Designing a nanobody against a bacterial thioesterase

How can a binder cover oily and charged groups that lie side by side? This site on a bacterial thioesterase mixes aromatic and aliphatic side chains with acids, bases and exposed backbone, spread over helices and loops. Burying nonpolar surface is generally favorable, but a polar group stripped of water needs a new partner. All structures and outcomes here are computed predictions, and none comes from an experiment.

Target sequence: MTSETKSEVTFKTPFRTKNQTVLAEWIDYNGHMNVAYYTLAFDKALDFFFEDVLDIGPSFVKKNNEGPFALKASYNYFSELLEGECFFVDISILDFDSKRVHLFGEMRKEKSLELSAVFETVLMNMDLSGRKVKHYPDRVLSLFSLFKSSLVQSNIPIEIGKKISLKK

Starting nanobody: QVQLVESGGGLVQAGGSLRLSCAASGSSVSYYFVGWYRQAPGKQRELVAAISRKGYILYADSVKGRFTLSRDNAKNTVYLQMNSLKPEDTAVYYCNVWGTEDYWGQGTQVTVSS

The predicted pose of the binder on its target:
Amino acid sequence: MTSETKSEVTFKTPFRTKNQTVLAEWIDYNGHMNVAYYTLAFDKALDFFFEDVLDIGPSFVKKNNEGPFALKASYNYFSELLEGECFFVDISILDFDSKRVHLFGEMRKEKSLELSAVFETVLMNMDLSGRKVKHYPDRVLSLFSLFKSSLVQSNIPIEIGKKISLKK
Amino acid sequence: QVQLVESGGGLVQAGGSLRLSCAASGSSVSYYFVGWYRQAPGKQRELVAAISRKGYILYADSVKGRFTLSRDNAKNTVYLQMNSLKPEDTAVYYCNVWGTEDYWGQGTQVTVSS
Repeated sequence: MTSETKSEVTFKTPFRTKNQTVLAEWIDYNGHMNVAYYTLAFDKALDFFFEDVLDIGPSFVKKNNEGPFALKASYNYFSELLEGECFFVDISILDFDSKRVHLFGEMRKEKSLELSAVFETVLMNMDLSGRKVKHYPDRVLSLFSLFKSSLVQSNIPIEIGKKISLKK
Repeated sequence: QVQLVESGGGLVQAGGSLRLSCAASGSSVSYYFVGWYRQAPGKQRELVAAISRKGYILYADSVKGRFTLSRDNAKNTVYLQMNSLKPEDTAVYYCNVWGTEDYWGQGTQVTVSS
């Protein structure tokens, strides 16, 4: 009798989350994924990253009353997602300081690898009991540094940092 | 309370290999985020490799492709295999377990001669 061996996973930046599937209730009257559910899907991807990799996700929040507040978010949409399609999110860290992290996510269709959307956000670390800014633990800052240093500049989507406008 | 004992350091020529061990007692390493840090004289301590509770492994760019972190839950030990060692890798190496409290080992010296 052979037991299955668990293997350690070495990952690269960007961090690729597990697949999500477009549910029927996510479809709007135009027949494709509603923009509100893009936001939900990106939030789920961040939860995977924060929980499973950084160890500061929902479990940490519940235990320590310390968690993120979003300060700003920006979304760019490139191709529609249809009911039943699978997609993943690649997460990268652009920058951080003692209490904030600037990151982006790239949503891609599983089969074609076509870019569907890009998400960019700044999160603030908060003490939820006092609702005050709180510095990240040193371990977390070290992890942010590793992810930032691994970022390849030419791989950053051109939409990152751009204002909403009609200009190309 | 968790106790950590590092071993496996020593003097090695550039290009050589060493395997560091971090043996834990008092609790399972699988319950914690585990990191290998190093500190060279006059420098800040830096994280070089880590494993999350879920088993995701991270490396600093300076050691990627040369160092391999692994965890053996049955022996309650975390390893750092260091290959293609460079003089710049000379430091005291520390194992760290992060949970409710931080636990650190005493460190093991690695010296890489040119």

Residues are numbered sequentially along each chain, not by an antibody scheme. Each trial makes a swap in the nanobody and is compared with the reference, the best design up to that point.

1. What does p.Phe33Gly do in CDR1? The modelled interface improves greatly, and the variant becomes the reference. Phe33 lies against target Arg139 and Leu143, whereas glycine only grazes target Asp55. Binder Trp98 leaves target Phe60 for Asp55 and Leu143, and binder Arg53 trades its packing and salt bridge with Asp55 for a hydrogen bond from its backbone. Removing the ring may let these neighbors settle more comfortably.

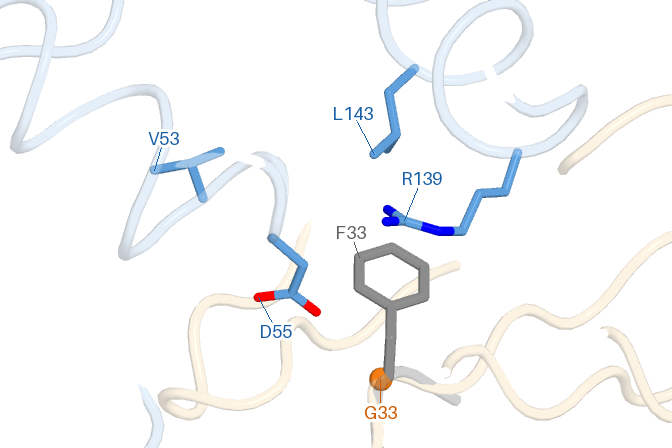
The p.Phe33Gly swap with target Val53, Asp55, Arg139 and Leu143, showing the old side chain in gray, the new in orange and target residues in blue. Only one of the repeated predictions is pictured each time, with dashes for its possible hydrogen bonds; the text goes by what most predictions agree on, which may be fewer bonds.

2. How does p.Gly99Asn fare in CDR3? It ranks better and is carried forward. Gly99 has no stable contact, and asparagine only brushes target Phe60 and Lys63, so the benefit may be indirect. Binder Trp98 gains a hydrogen bond to target Asp55 while releasing Leu143. Binder Arg53 packs against Asp55 again and gives up a salt bridge to target Glu51.

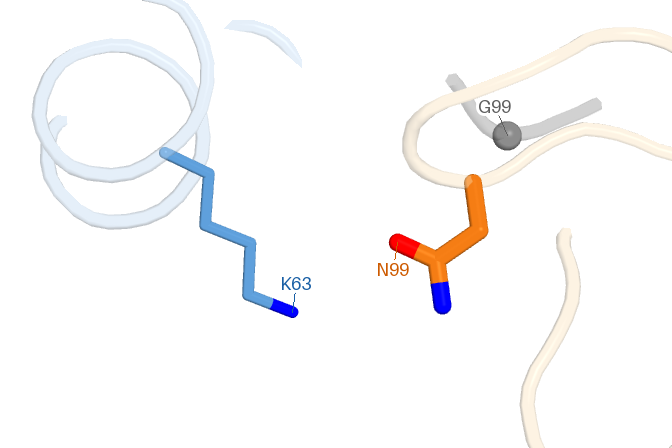
The p.Gly99Asn swap with target Lys63.

3. What follows from p.Tyr56Trp in CDR2? Predicted affinity decreases, so tyrosine stays. Tyr56 rests against target Phe11, Phe15 and Asp52. Tryptophan keeps Phe15 and Asp52 and reaches Val9 and Val53, but loses Phe11. The larger ring seems to sit differently, and the valines apparently do not make up for the aromatic partner.

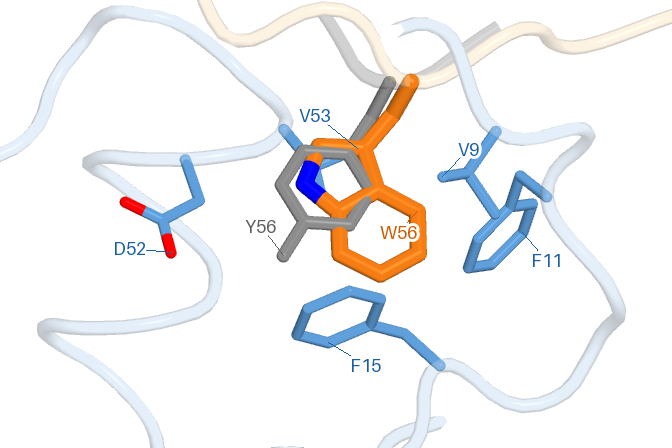
The p.Tyr56Trp swap with target Val9, Phe11, Phe15, Asp52 and Val53.

4. What is the effect of p.Leu58Glu in CDR2? It is predicted to be severely damaging and is dropped. Leu58 nestles among target Phe11, Leu146 and Phe147, while the glutamate variant cannot be placed on the target with confidence. The likely cause is the cost of burying a carboxylate among side chains that cannot pair with it.

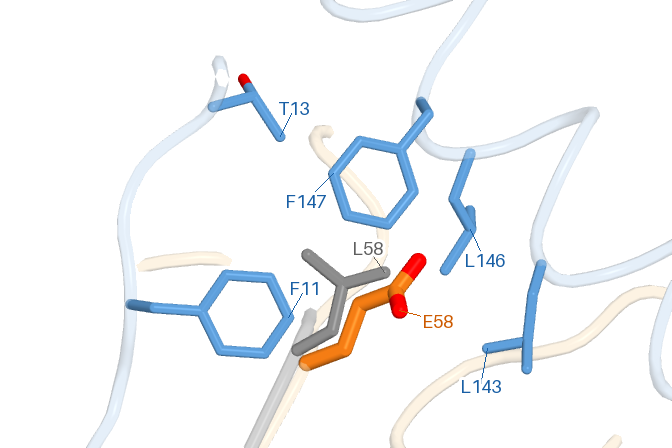
The p.Leu58Glu variant laid onto the reference pose, with target Phe11, Leu143, Leu146 and Phe147.

5. How does CDR2 respond to p.Lys54Arg? The variant ranks worse, and the reference stands. Lys54 packs against target Asp52 and forms a salt bridge with it. Arginine does the same and also pairs with target Glu51. These contacts do not explain the decline, but they show that an extra salt bridge need not improve a prediction.

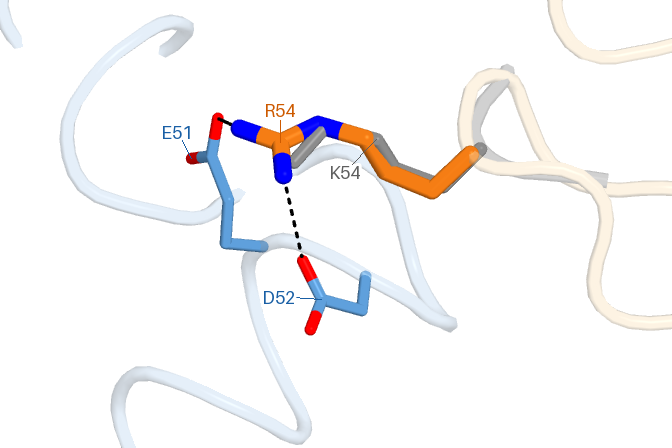
The p.Lys54Arg swap with target Glu51 and Asp52.

6. What comes of p.Trp98Asp in CDR3? The modelled interface deteriorates sharply, so tryptophan is kept. Trp98 lies against target Asp55 and Arg139 and hydrogen bonds to Asp55. Aspartate still touches Arg139 and forms a salt bridge with it, but brings a negative charge close to Asp55. Repulsion and the loss of the broad ring probably outweigh the new ion pair.

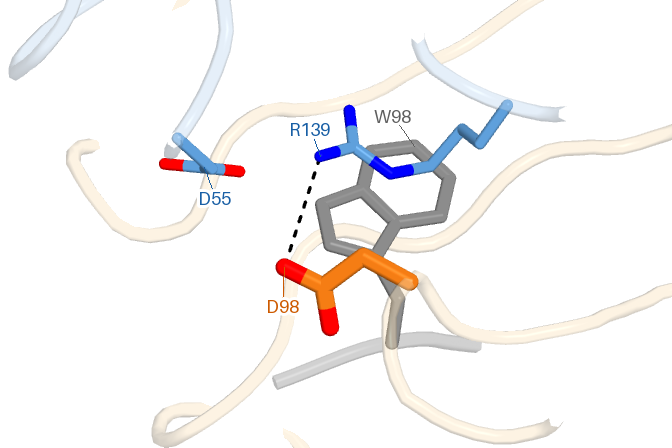
The p.Trp98Asp swap with target Asp55 and Arg139.

7. Where does p.Lys54Asn leave the design? Predicted affinity falls, and the swap is set aside. Asparagine still packs against target Asp52, but offers a neutral hydrogen bond in place of lysine's salt bridge. Positive charge seems useful here, although the arginine result shows that charge is not the whole story.

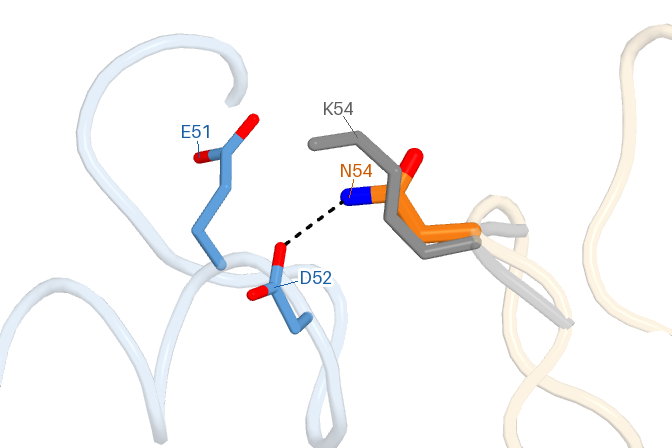
The p.Lys54Asn swap with target Glu51 and Asp52.

8. What happens with p.Tyr59Thr in CDR2? It ranks far worse and is not retained. Tyr59 leans on target Thr10, whereas threonine only skims target Phe11 and Leu146. Binder Leu47 loses target Ser142 and Leu143, and binder Arg71 loses its salt bridge to target Glu8. Binder Tyr37 and Asp102 meet target Arg139, and binder Thr100 hydrogen bonds to target Asn64, without making up the loss. The tyrosine may help seat the wider interface.

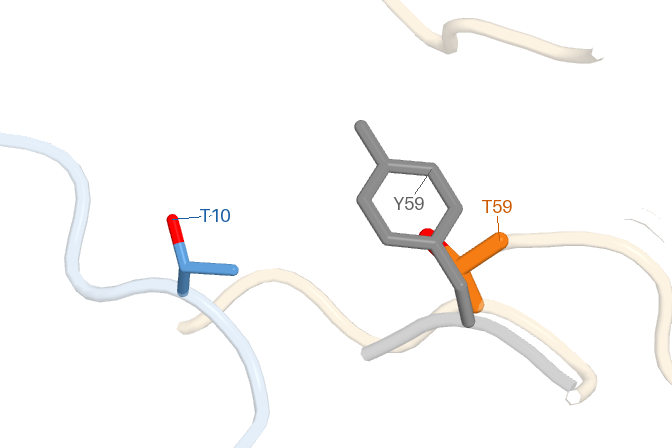
The p.Tyr59Thr swap with target Thr10.

9. What about p.Leu58Asp? Predicted affinity drops steeply, and the reference is unchanged. Leucine's packing with target Phe11, Leu146 and Phe147 again gives way to a complex with no reliable pose. Acids of either length behave alike, which suggests that charge in this oily patch matters more than reach.

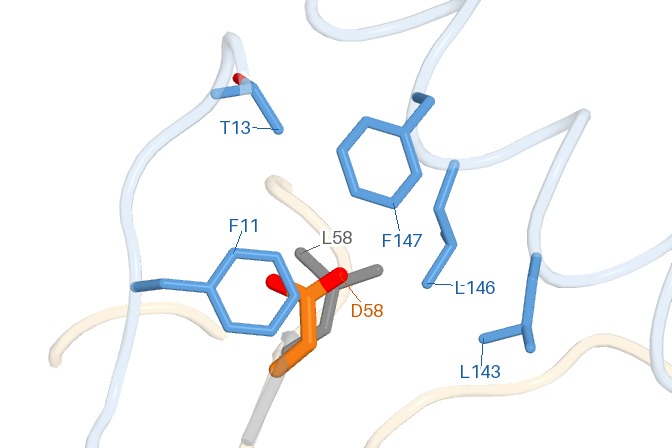
The p.Leu58Asp variant laid onto the reference pose, with target Phe11, Leu143, Leu146 and Phe147.

10. How does p.Gly55Leu play out in CDR2? The modelled interface deteriorates, so glycine remains. Either residue makes a backbone-to-backbone hydrogen bond with target Val9, and the leucine side chain adds no packing. Meanwhile binder Tyr59 loses target Thr10, and binder Arg71 loses its salt bridge to target Glu8. Glycine may permit a loop shape that leucine strains.

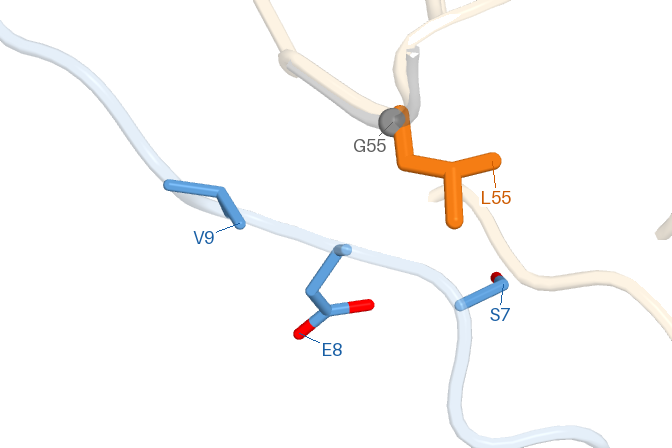
The p.Gly55Leu swap with target Ser7, Glu8 and Val9.

11. What does p.Asp102Glu bring to CDR3? It is predicted to be tolerated, ranking about level with the reference, which stays in place. Either acid makes only glancing contact with target Arg139, so an extra methylene probably matters little. The salt bridge from binder Arg71 to target Glu8 disappears here too, suggesting that its loss alone does not explain the declines in other trials.

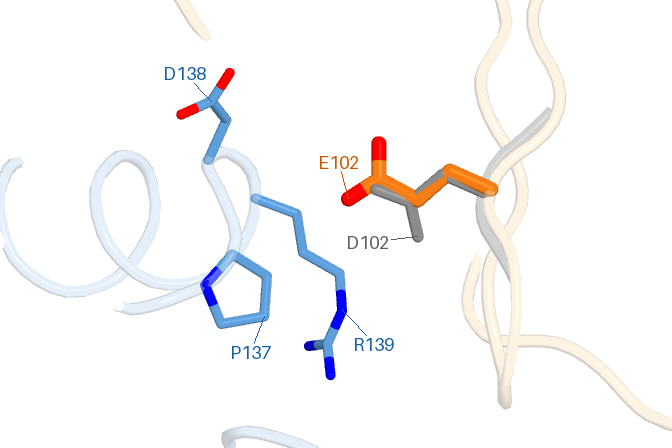
The p.Asp102Glu swap with target Pro137, Asp138 and Arg139.

12. What results from p.Tyr59Pro? The swap is predicted to be strongly damaging and is discarded. Proline packs against target Phe11 instead of tyrosine's partner, Thr10. Binder Tyr37 loses target Ser142, and binder Leu47 loses target Leu143 and Leu146. New contacts from binder Arg53, Leu58 and Asp61 to target Glu51, Val53 and Ser149, respectively, do not compensate. As with threonine, removing the tyrosine appears to unseat the framework from the target helix.

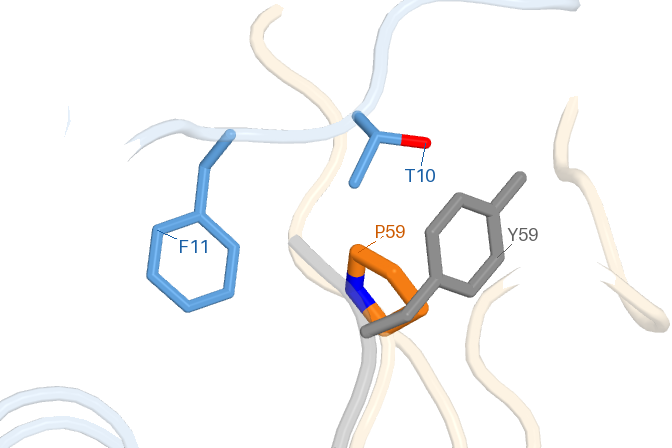
The p.Tyr59Pro swap with target Thr10 and Phe11.

13. How does p.Leu58Ile compare? It is predicted to be advantageous and becomes the new reference. Isoleucine touches the same target residues as leucine: Phe11, Leu146 and Phe147. It preserves the nonpolar character that the acids remove, but the contacts do not explain its edge over leucine. Branching nearer the backbone may fit the patch better or favor an extended chain.

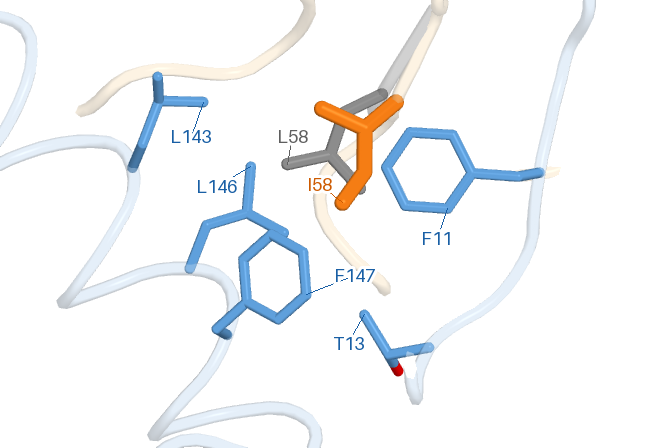
The p.Leu58Ile swap with target Phe11, Leu143, Leu146 and Phe147.

14. What does the design make of p.Tyr56Asn? It ranks much worse, and tyrosine is retained. Asparagine keeps target Phe11 and hydrogen bonds to the backbone of target Asp52, but lacks tyrosine's packing against Phe15 and Asp52. Taken with the tryptophan trial, this suggests a need for a ring that meets Phe11 and Phe15 together.

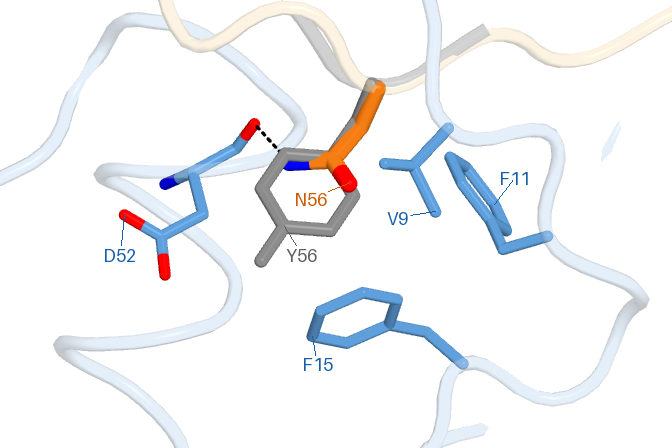
The p.Tyr56Asn swap with target Val9, Phe11, Phe15 and Asp52.

15. What is the outcome of p.Lys54Glu? Predicted affinity decreases greatly, so lysine stays. The reference has a salt bridge from this position to target Asp52, while the variant yields no trustworthy binding arrangement. An acid would face Asp52 and neighboring Glu51, and repulsion plausibly explains why it fares worse than a neutral or positive replacement.

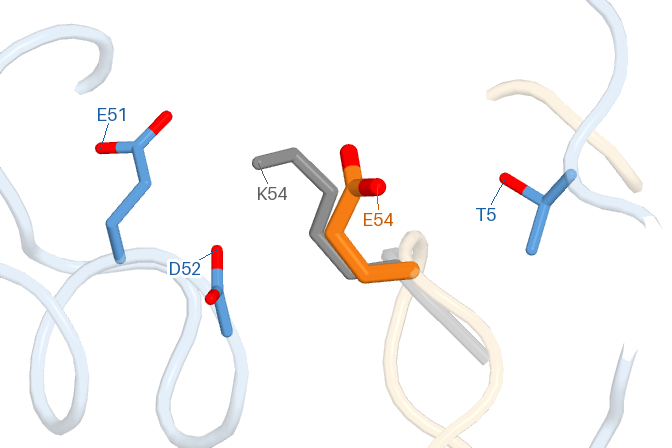
The p.Lys54Glu swap with target Thr5, Glu51 and Asp52.

16. How does p.Ile57Gln affect CDR2? The modelled interface deteriorates markedly, and the swap is left behind. Ile57 pairs its backbone with those of target Val9 and Phe11 and packs against target Thr10. Glutamine keeps only the Phe11 bond, and the nanobody shifts. Binder Gly55 loses its bond to Val9, binder Ile51 and Arg71 lose target Glu8, and binder Asp72 comes near the like charge of target Glu4. Isoleucine's preference for extended backbone may hold this strand-like pairing together.

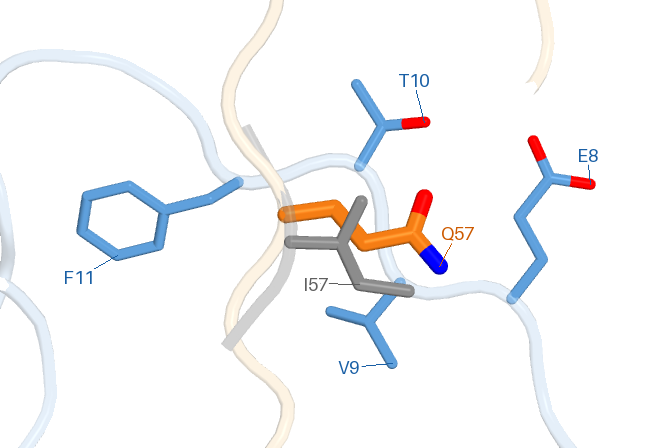
The p.Ile57Gln swap with target Glu8, Val9, Thr10 and Phe11.

17. What changes with p.Trp98Lys? The variant ranks far worse, so the reference holds. Like tryptophan, lysine packs against target Asp55 and Arg139, but its hydrogen bond goes to the backbone of Asp55. The pose moves: binder Arg53 gains target Glu51 and Ser59, while binder Ile57, Asp61 and Arg71 lose target Thr10, Ser150 and Glu8, respectively. Since neither charge suits this position, a broad neutral ring seems a better match for its oppositely charged neighbors.

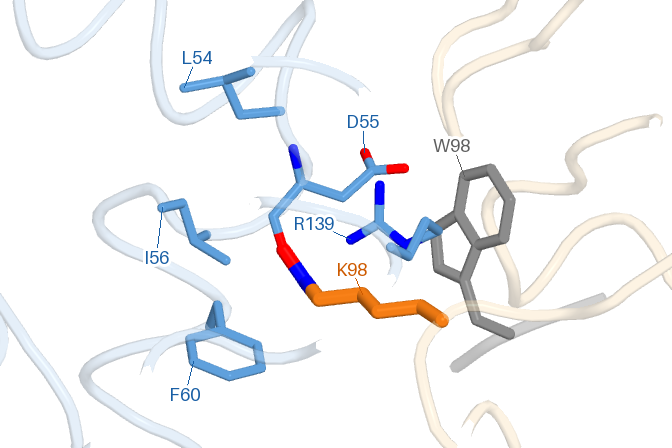
The p.Trp98Lys swap with target Asp55, Phe60 and Arg139.

The best design overall combines p.Phe33Gly, p.Gly99Asn and p.Leu58Ile. It ranks far better than the start, and its interface is predicted with confidence.

Final nanobody: QVQLVESGGGLVQAGGSLRLSCAASGSSVSYYGVGWYRQAPGKQRELVAAISRKGYIIYADSVKGRFTLSRDNAKNTVYLQMNSLKPEDTAVYYCNVWNTEDYWGQGTQVTVSS

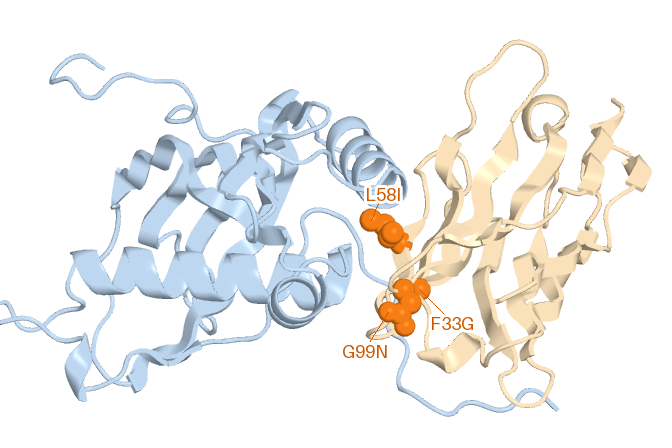
The whole final complex, with the target in pale blue, the binder in pale orange and side chains that differ from the start as orange spheres.

What, then, does this target want from a binder? The predictions favor an interface carried largely by CDR2, with binder Gly55 and Ile57 pairing along the backbone from target Val9 to Phe11, and binder Tyr59 resting on target Thr10. They favor a nonpolar side chain at binder position 58, isoleucine over leucine, against target Phe11, Leu146 and Phe147. Tyrosine suits binder position 56, spanning target Phe11 and Phe15, and lysine suits position 54, facing target Asp52.

Beyond CDR2, the models prefer tryptophan at binder position 98 against target Asp55 and Arg139, with glycine over phenylalanine at 33 and asparagine over glycine at 99. Framework Tyr37 and Leu47 cover the target helix around Ser142, though neither is varied here, and position 102 accepts either acid. The predictions argue against acids at binder positions 54 and 58, either charge at 98, and swaps at 55, 57 or 59 that disturb how the loop sits, even when they bring new contacts elsewhere.